# Shaping a nanobody against a DUF402 protein

The starting design is a 114-residue nanobody, modelled with all three CDR loops against its target, a DUF402 domain-containing protein from Actinomycetes.

Target sequence: MESGAAIRVEMTKWGDRPHWEYDGVYLGSDEHGEWLGFPVGTHYRRPGLDFVATFDGVTLVPAGGAAHLAAFNDERAKAAVYVDMTTPAAWEGHVLRSVDLDLDVVKLQDGTVYLDDEDEFAEHRVAYGYPDDVVAMAEASAASVLAAVTQGAAPYDGSAERWLGELALRRR

Starting nanobody: QVQLVESGGGLVQAGGSLRLSCAASGSISFSAVRGWYRQAPGKQRELVAAIIGNIIIKYADSVKGRFTLSRDNAKNTVYLQMNSLKPEDTAVYYCNVESYRSYWGQGTQVTVSS

Modelled complex:
């Protein structure tokens, strides 16, 4: 996919339930995976809620089919890093699709890191009927991501700065 | 479990100001929508203002320019600054947190006299 190509993210909850949808730009790839840009003005939409971002963000689609999508935001956002546990994302043309599995790892601008939405995950795994292997995948990914973000291990070591810079130059 | 406690309501003359506070206890999802609803006697409850993260997503048309929603993350508290109050702002104001579950405060009375 060419740098600058328009892309769309279509997230669902388990069972093809609608979740977040928003548009962005393909920035490029590196050893960590593919990088997508979501500038100030990006319109995030889900059933019952929509808003317009006041910050720039880039999202890593990890290489090797990892079970998460990692967002890295500029200083205007409340979260510096926001990582969704998901089924491995897949492209259909210029549309990226994945299933949100509720668990998130959050790093705030002050450096605080925590795992979020464990209660939602506990409820949905029963209510939506997550298969045991999906539950195991989400929990393993959450534990691995939480450790990596806390330790500042790659790609949470500043690797996103290049891509945030790329996004900022595109706005000029 | 999330518990929400409103404060700051009361009686005020038209043109006056009040600041409502909603302190939350318990863990709130990062992506939760927080805000205020109000219900006047004989009327349906209406959304007044809402915030997600640090982004204001809604003000009711009747309060735009007069009310300001803000949050203090250290205190886990959301504020509604109400200026230029009118008698039609008289209502019970409810704090709300909307995530995969909906949480409500007990309500605080705001009365604006002529």
């Amino acid at each position: 996919m060419e740098s600058g190509a328009a892309i769309r993210v279509e997230m669902t909850k388990w069972g093809d339930r609608p979740h977040w949808e928003y548009d962005g730009v393909y920035l490029g790839s590196d050893e960590h995976g593919e990088w997508l840009g979501f500038p100030v003005g990006t319109h995030y939409r889900r059933p019952g809620l929509d808003f317009v971002a006041t910050f720039d963000g880039v999202t890593l689609v990890p290489a090797g089919g990892a079970a998460h999508l990692a967002a890295f935001n500029d200083e205007r956002a409340k979260a510096a890093v926001y990582v969704d546990m998901t089924t491995p994302a897949a492209w259909e043309g210029h549309v990226l699709r994945s299933v949100d599995l509720d668990l998130d790892v959050v790093k705030l601008q002050d450096g605080t890191v925590y795992l979020d939405d464990e209660d939602e995950f506990a409820e949905h795994r029963v209510a939506y009927g997550y298969p045991d292997d999906v539950v195991a995948m989400a929990e393993a990914s959450a534990a691995s991501v939480l450790a990596a973000v806390t330790q500042g291990a790659a790609p949470y070591d500043g690797s996103a700065e290049r891509w945030l810079g790329e996004l900022a130059l595109r706005r000029r | 479990q999330v518990q929400l406690v409103e404060s700051g309501g009361g009686l005020v003359q038209a043109g006056g100001s009040l600041r409502l506070s909603c302190a939350a206890s318990g863990s709130i999802s990062f992506s939760a929508v927080r805000g205020w609803y109000r219900q006047a006697p004989g009327k349906q409850r209406e959304l007044v203002a809402a915030i997600i993260g640090n982004i204001i997503i809604k003000y009711a048309d009747s309060v735009k320019g007069r009310f300001t929603l803000s949050r203090d993350n250290a205190k886990n508290t959301v504020y509604l600054q109400m200026n230029s109050l009118k008698p039609e702002d008289t209502a019970v104001y409810y704090c709300n947190v909307e995530s995969y579950r909906s949480y409500w405060g007990q309500g605080t009375q705001v009365t604006v006299s002529s």

Numbering runs sequentially along each chain and follows no antibody scheme. All structures and binding effects here are computed, and none is measured.

In CDR1, S29 hydrogen-bonds to target D117, and F30 nestles among target K78, A79, Y82, V106 and L108. In CDR2, I52, I55 and I57 gather around target F51. In CDR3, Y100 lies along the target's acidic helix at D119, E120 and E123, while R101 forms a salt bridge with that E123.

Every substitution is in the binder. Each mutant is built from and compared with the current lead, initially the starting design.

## Mutant 1

Consider S29H+F30M+I52M+I55S. Does it raise, lower or preserve predicted binding?

It lowers it sharply, and the starting design stays. No reliable pose emerges, so only the old contacts offer clues. The mutant replaces the serine bonded to target D117, the well-surrounded ring of binder F30 and two isoleucines touching target F51. Disturbing both loops at once may leave too little to seat the binder.

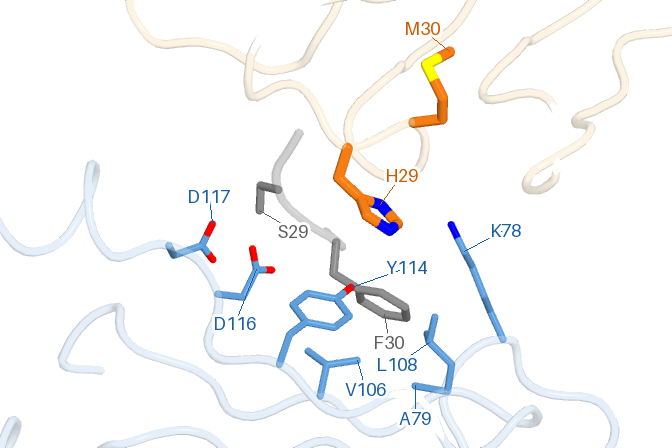
F30M and S29H laid onto the earlier pose near target V106, L108 and D117, with old side chains gray, new ones orange and target residues blue. The close-ups each come from a single predicted structure, whose polar contacts are dashed; a bond that most other predictions lack is treated as absent in the text.

## Mutant 2

Would you expect N54W+I56M+K58N to loosen the modelled hold on the target?

No, it tightens it, and this becomes the current lead. Binder I56 had no stable contact, whereas M56 lies across target F51, V52, A53 and F55. Binder N58 adds a hydrogen bond to the backbone of target D50. Binder W54 gives up the asparagine's bond to the target R76 backbone but touches target K78 and L108.

The pose shifts, drawing binder V33 and A50 onto target F51 as binder I55 and I57 leave it. Broader coverage of this nonpolar patch plausibly explains the gain, though the three substitutions cannot be separated.

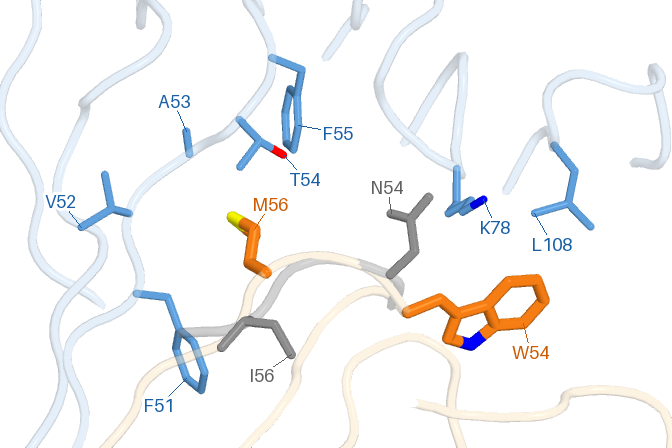
I56M and N54W near target F51, F55 and K78, with the old binder laid onto the new pose.

## Mutant 3

Could you tell whether I52F+G53F+I55D gains or loses predicted affinity?

It gains, and all three substitutions carry forward. Binder G53 only grazed target K78, but F53 rests against target F55, A79 and Y82. Binder F52 keeps the isoleucine's partners, target W20 and F51. Binder D55 touches target A77 and hydrogen-bonds to the target K78 backbone. Filling the space beside a glycine with a ring may bury more nonpolar surface, and binder M56 now reaches target Y44 too.

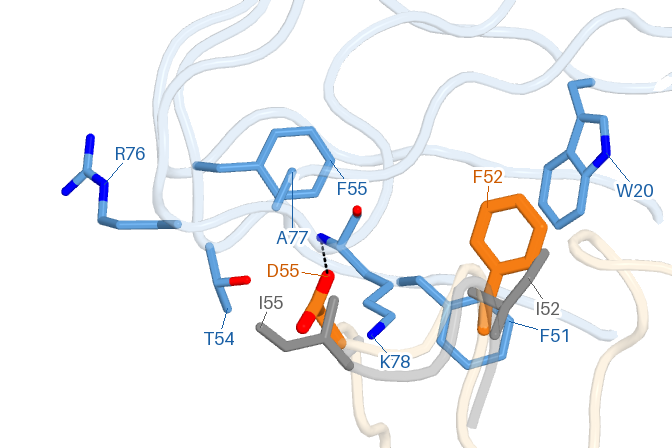
I55D and I52F with target W20, F51, A77 and K78.

## Mutant 4

Weaker or stronger in the prediction: the binder with A50L+M56Y+I57D?

Much weaker, so mutant 3 remains the current lead. Binder Y56 retains only target F51 from the methionine's broad footprint, and neither L50 nor D57 finds a lasting partner. The pose shifts, pulling binder V33 off target W20 and F51. The larger side chains at 50 and 56 may be too bulky for the close fit around target F51.

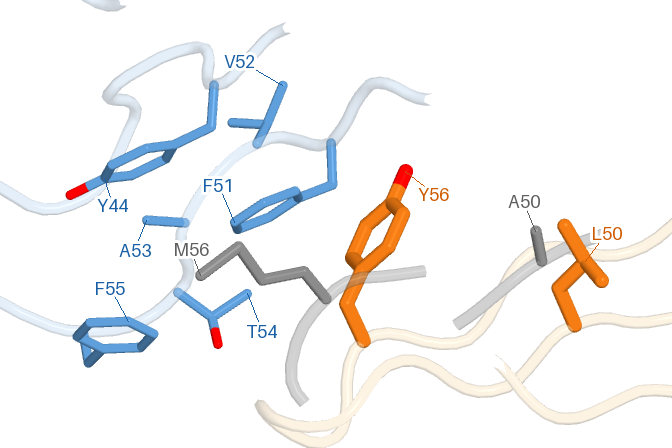
M56Y and A50L beside target Y44, F51 and F55.

## Mutant 5

Consider A50P+F52S+E98D+S99A. Does predicted binding rise, fall or hold?

It falls steeply, with no dependable pose, and the mutant is dropped. Binder A50 and F52 both leaned on target F51, while E98 and S99 had little contact. Proline restricts the backbone and serine offers little packing surface, so CDR2 is the likelier source of trouble.

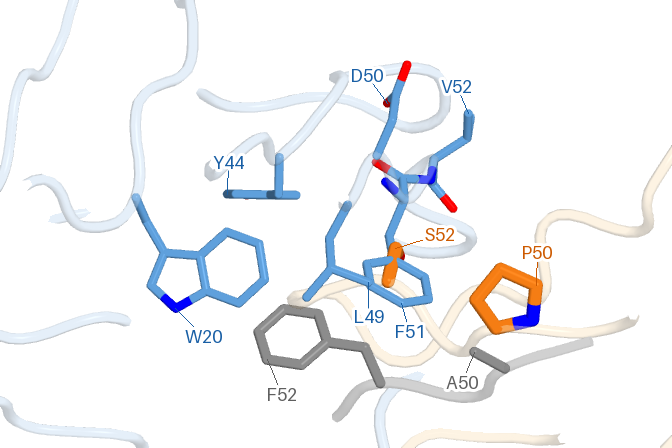
F52S and A50P laid onto the earlier pose near target W20 and F51.

## Mutant 6

Would you expect F52I+W54N+M56I to loosen the predicted hold?

Yes, it loosens, and the current lead stands. All three substitutions restore starting residues. Binder I52 loses target W20, N54 merely brushes target K78, and I56 touches only target F51. Binder F53 also slips off target F55 and A79, suggesting that its fit depends on its neighbours.

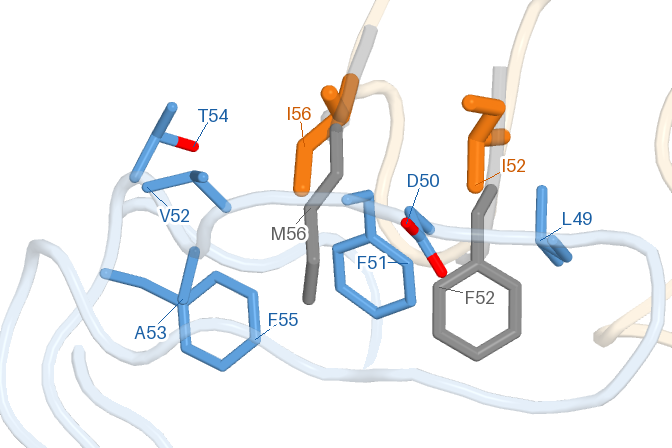
M56I and F52I along the target stretch from L49 to F55.

## Mutant 7

Can you say whether I51Y+F52I+M56F gains or loses computed affinity?

It loses heavily and is set aside. Binder F56 touches target F51, V52 and T54 but misses the Y44, A53 and F55 that methionine reached. Binder I52 trades target W20 for L49, Y51 makes no lasting contact, and binder V33 and A50 leave target F51. A rigid ring at 56 may follow this surface less well than a flexible chain.

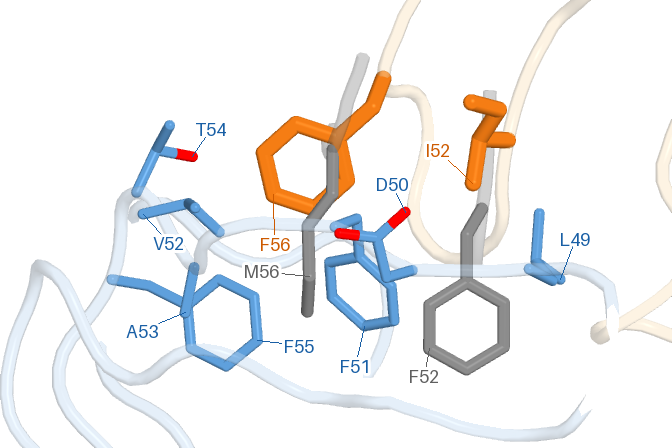
M56F and F52I with target L49, F51, V52 and T54.

## Mutant 8

Weaker or stronger, as modelled: the binder with S29F+I51L+F52S+M56V?

Far weaker, leaving mutant 3 in place. With no trustworthy pose, the new contacts are unknown. Phenylalanine cannot supply the hydroxyl that binder S29 offered target D117, and the side chains at 52 and 56, both previously against target F51, become shorter. Either loss could contribute.

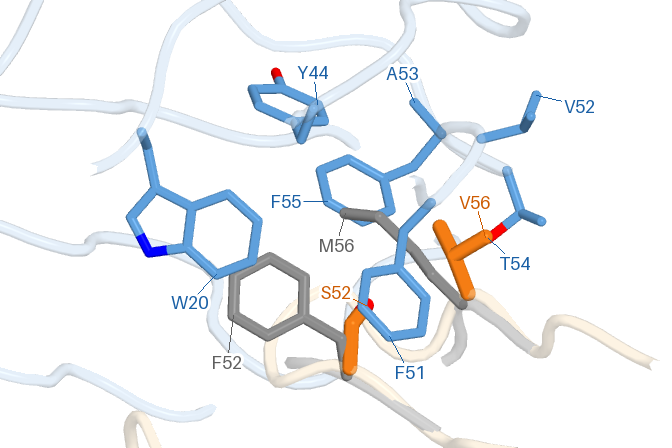
M56V and F52S laid onto the earlier pose near target W20, Y44 and F51.

## Mutant 9

Consider W54G+M56I+N58K. Does it raise, lower or preserve predicted binding?

It lowers it greatly and is not kept. Binder K58 forms a salt bridge with target D50, but loses the asparagine's backbone hydrogen bond and its contact with target F51. Binder G54 scarcely reaches target K78, I56 touches only target F51 and T54, and binder V33 and A50 lose their packing. The new charge pair apparently cannot repay so much lost surface.

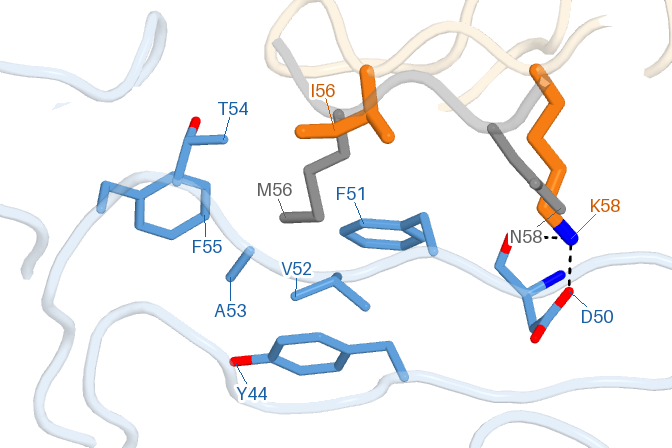
M56I and N58K near target D50, F51 and T54.

## Mutant 10

Would you expect S31I+I51D+Y100N to loosen the computed hold?

Yes, it loosens, so the current lead is unchanged. Binder I31 replaces a hydrogen bond to target Y82 with nonpolar contact. Binder N100 touches target E120 and bonds to E123, but loses the tyrosine's bond to D119 and covers less of that helix. Binder D51 hardly meets the target, though a charge at this usually inward-facing position could unsettle CDR2.

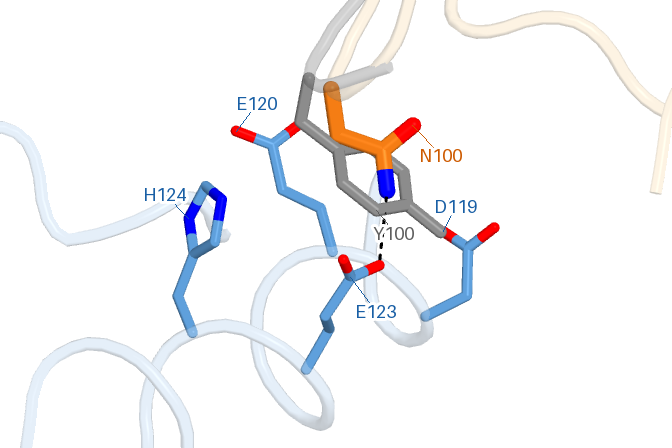
Y100N beside target D119, E120, E123 and H124.

## Mutant 11

Could you tell whether S29Y+I51L+D55S+R101H gains or loses predicted affinity?

It loses a great deal, yields no reliable pose and is discarded. The substitutions disturb polar contacts in every loop: binder S29 to target D117, binder D55 to the target K78 backbone, and binder R101 to target E123. Histidine, shorter and mostly uncharged, is probably a poor stand-in for that arginine.

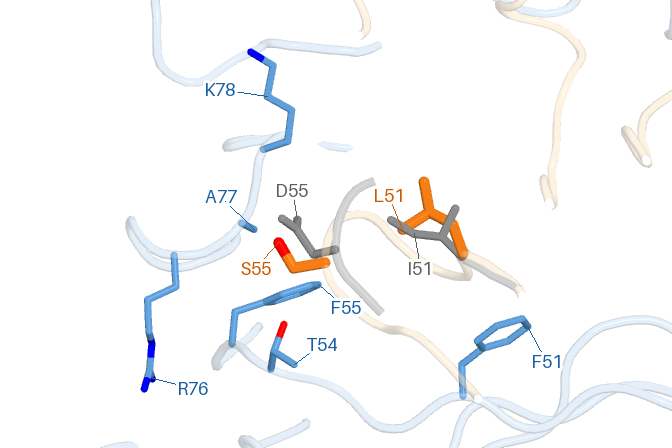
D55S and I51L laid onto the earlier pose near target F51, A77 and K78.

## Mutant 12

Weaker or stronger in the model: the binder with F52I+D55R+E98R+Y100K?

Much weaker, again without a dependable pose, so mutant 3 stays. Positive charge might seem suited to an acidic site, but binder R55 replaces a residue beside the positive K78 of the target. Binder K100 also gives up the ring that lay along the target helix. Misplaced charge and lost packing are both plausible causes.

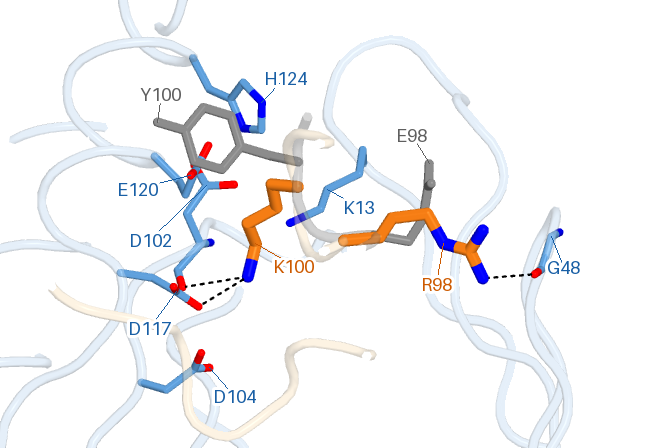
Y100K and E98R with target K13, D104, D117 and E120.

## Mutant 13

Consider S31K+V33I+F52N+S102D. Does predicted binding rise, fall or hold?

It rises, and this becomes the current lead. Binder S31 hydrogen-bonded to target Y82. In its place, K31 forms salt bridges with target D104, D117 and E120 and bonds to the backbone of target D102. This acidic cluster plausibly outweighs the like charge of nearby target K13, although no mutant tests the lysine alone.

Binder I33 touches target W20 and F51, and N52 keeps only F51, so a ring at 52 is not essential here. The binder's own D102 makes no stable contact. Binder F30 moves from target K78, A79 and L108 toward Y114 and D116.

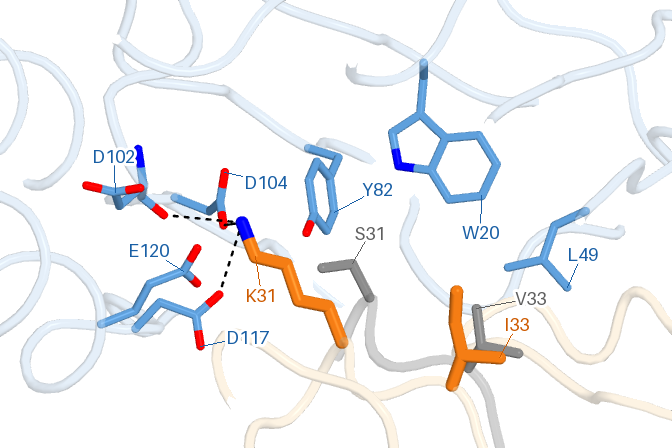
S31K and V33I with target W20, D104, D117 and E120.

## Mutant 14

Would you expect N52I+M56I+N58K to loosen the predicted hold?

Yes, markedly, and mutant 13 stays. Binder I52 adds target L49, and K58 both bonds to the target D50 backbone and pairs with its charge. Yet binder I56 keeps only target F51, K58 loses that ring, and binder K31 no longer packs against target D117. As in mutant 9, a salt bridge at 58 does not appear to offset the lost packing.

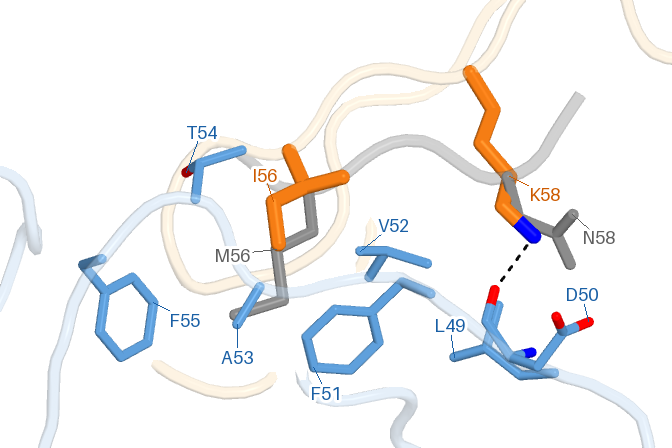
M56I and N58K with target L49, D50, F51 and F55.

## Mutant 15

Can you say whether F30Y+A50L+Y100F gains or loses modelled affinity?

It loses substantially and is dropped. Binder Y30 keeps target Y114 but loses V106 and D116. Binder F100 still lies along the target helix, without the hydroxyl to bond to D119, and L50 touches target F51 as alanine did. These modest contact changes do not fully explain so large a fall.

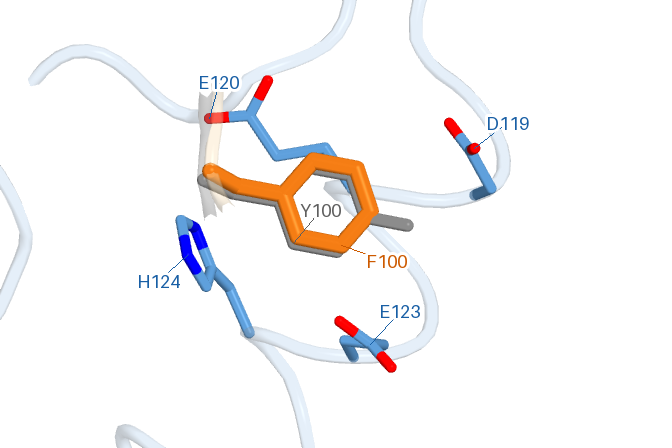
Y100F beside target D119, E120, E123 and H124.

## Mutant 16

Weaker or stronger, by prediction: the binder with I51L+M56Q+I57F?

Weaker, so the current lead stands. Binder Q56 keeps target F51 and V52 but loses Y44, A53 and F55, while binder L51 and F57 only skim the target. Glutamine is about as long as methionine, so its polar tip may be what suits this patch less well.

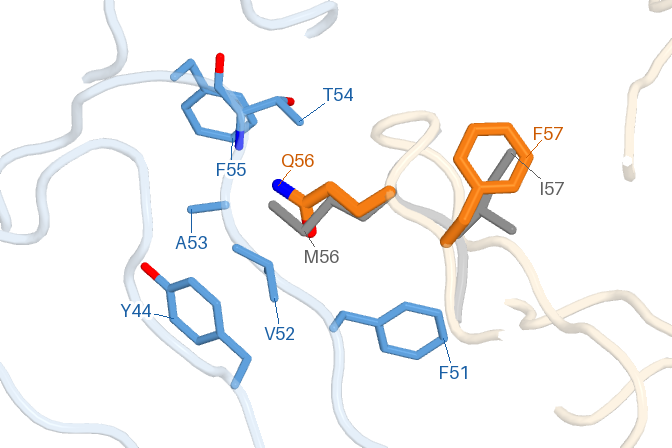
M56Q and I57F near target Y44, F51, V52 and F55.

## The final design

Mutant 13 is the best overall, with a confidently modelled interface and far better predicted binding than the start. It carries S31K+V33I+I52N+G53F+N54W+I55D+I56M+K58N+S102D.

Final nanobody: QVQLVESGGGLVQAGGSLRLSCAASGSISFKAIRGWYRQAPGKQRELVAAINFWDMINYADSVKGRFTLSRDNAKNTVYLQMNSLKPEDTAVYYCNVESYRDYWGQGTQVTVSS

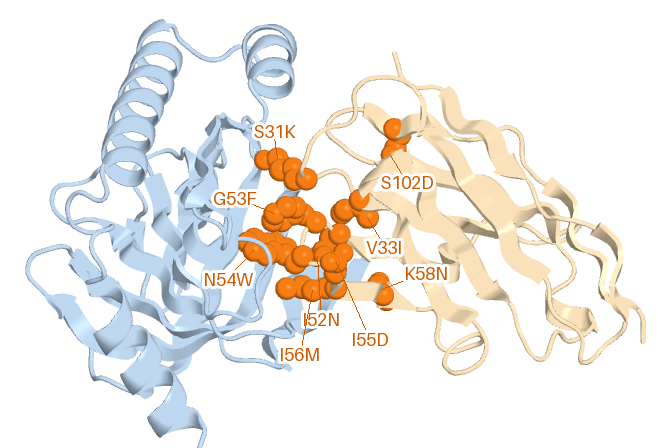
The whole final complex, with the target pale blue, the binder pale orange and side chains that differ from the start as orange spheres.

## What this target wants

The predictions favor broad coverage of the patch around target F51. A flexible, nonpolar methionine at binder 56 spans it best, supported by I33, a small A50 and a backbone-bonding N58. Binder 52 can be aromatic or polar, depending on its company. Rings at binder 53 and 54 together cover target F55, A77, K78, A79 and Y82 in the final model, while binder F30 meets target V106 and Y114.

They also favor precisely placed polar groups. Binder K31 enters the acidic cluster of target D104, D117 and E120, and binder S29 bonds to that D117. Binder Y100 and R101 hold the acidic helix, while binder D55 and E98 pair with target K78 and R46, respectively.

The predictions disfavor branched, aromatic or polar replacements for binder M56, leucine or proline at 50, rings at 29, loss of the tyrosine at 100, and salt bridges gained at the expense of packing. Because every mutant combines several substitutions, these preferences are inferences from recurring patterns.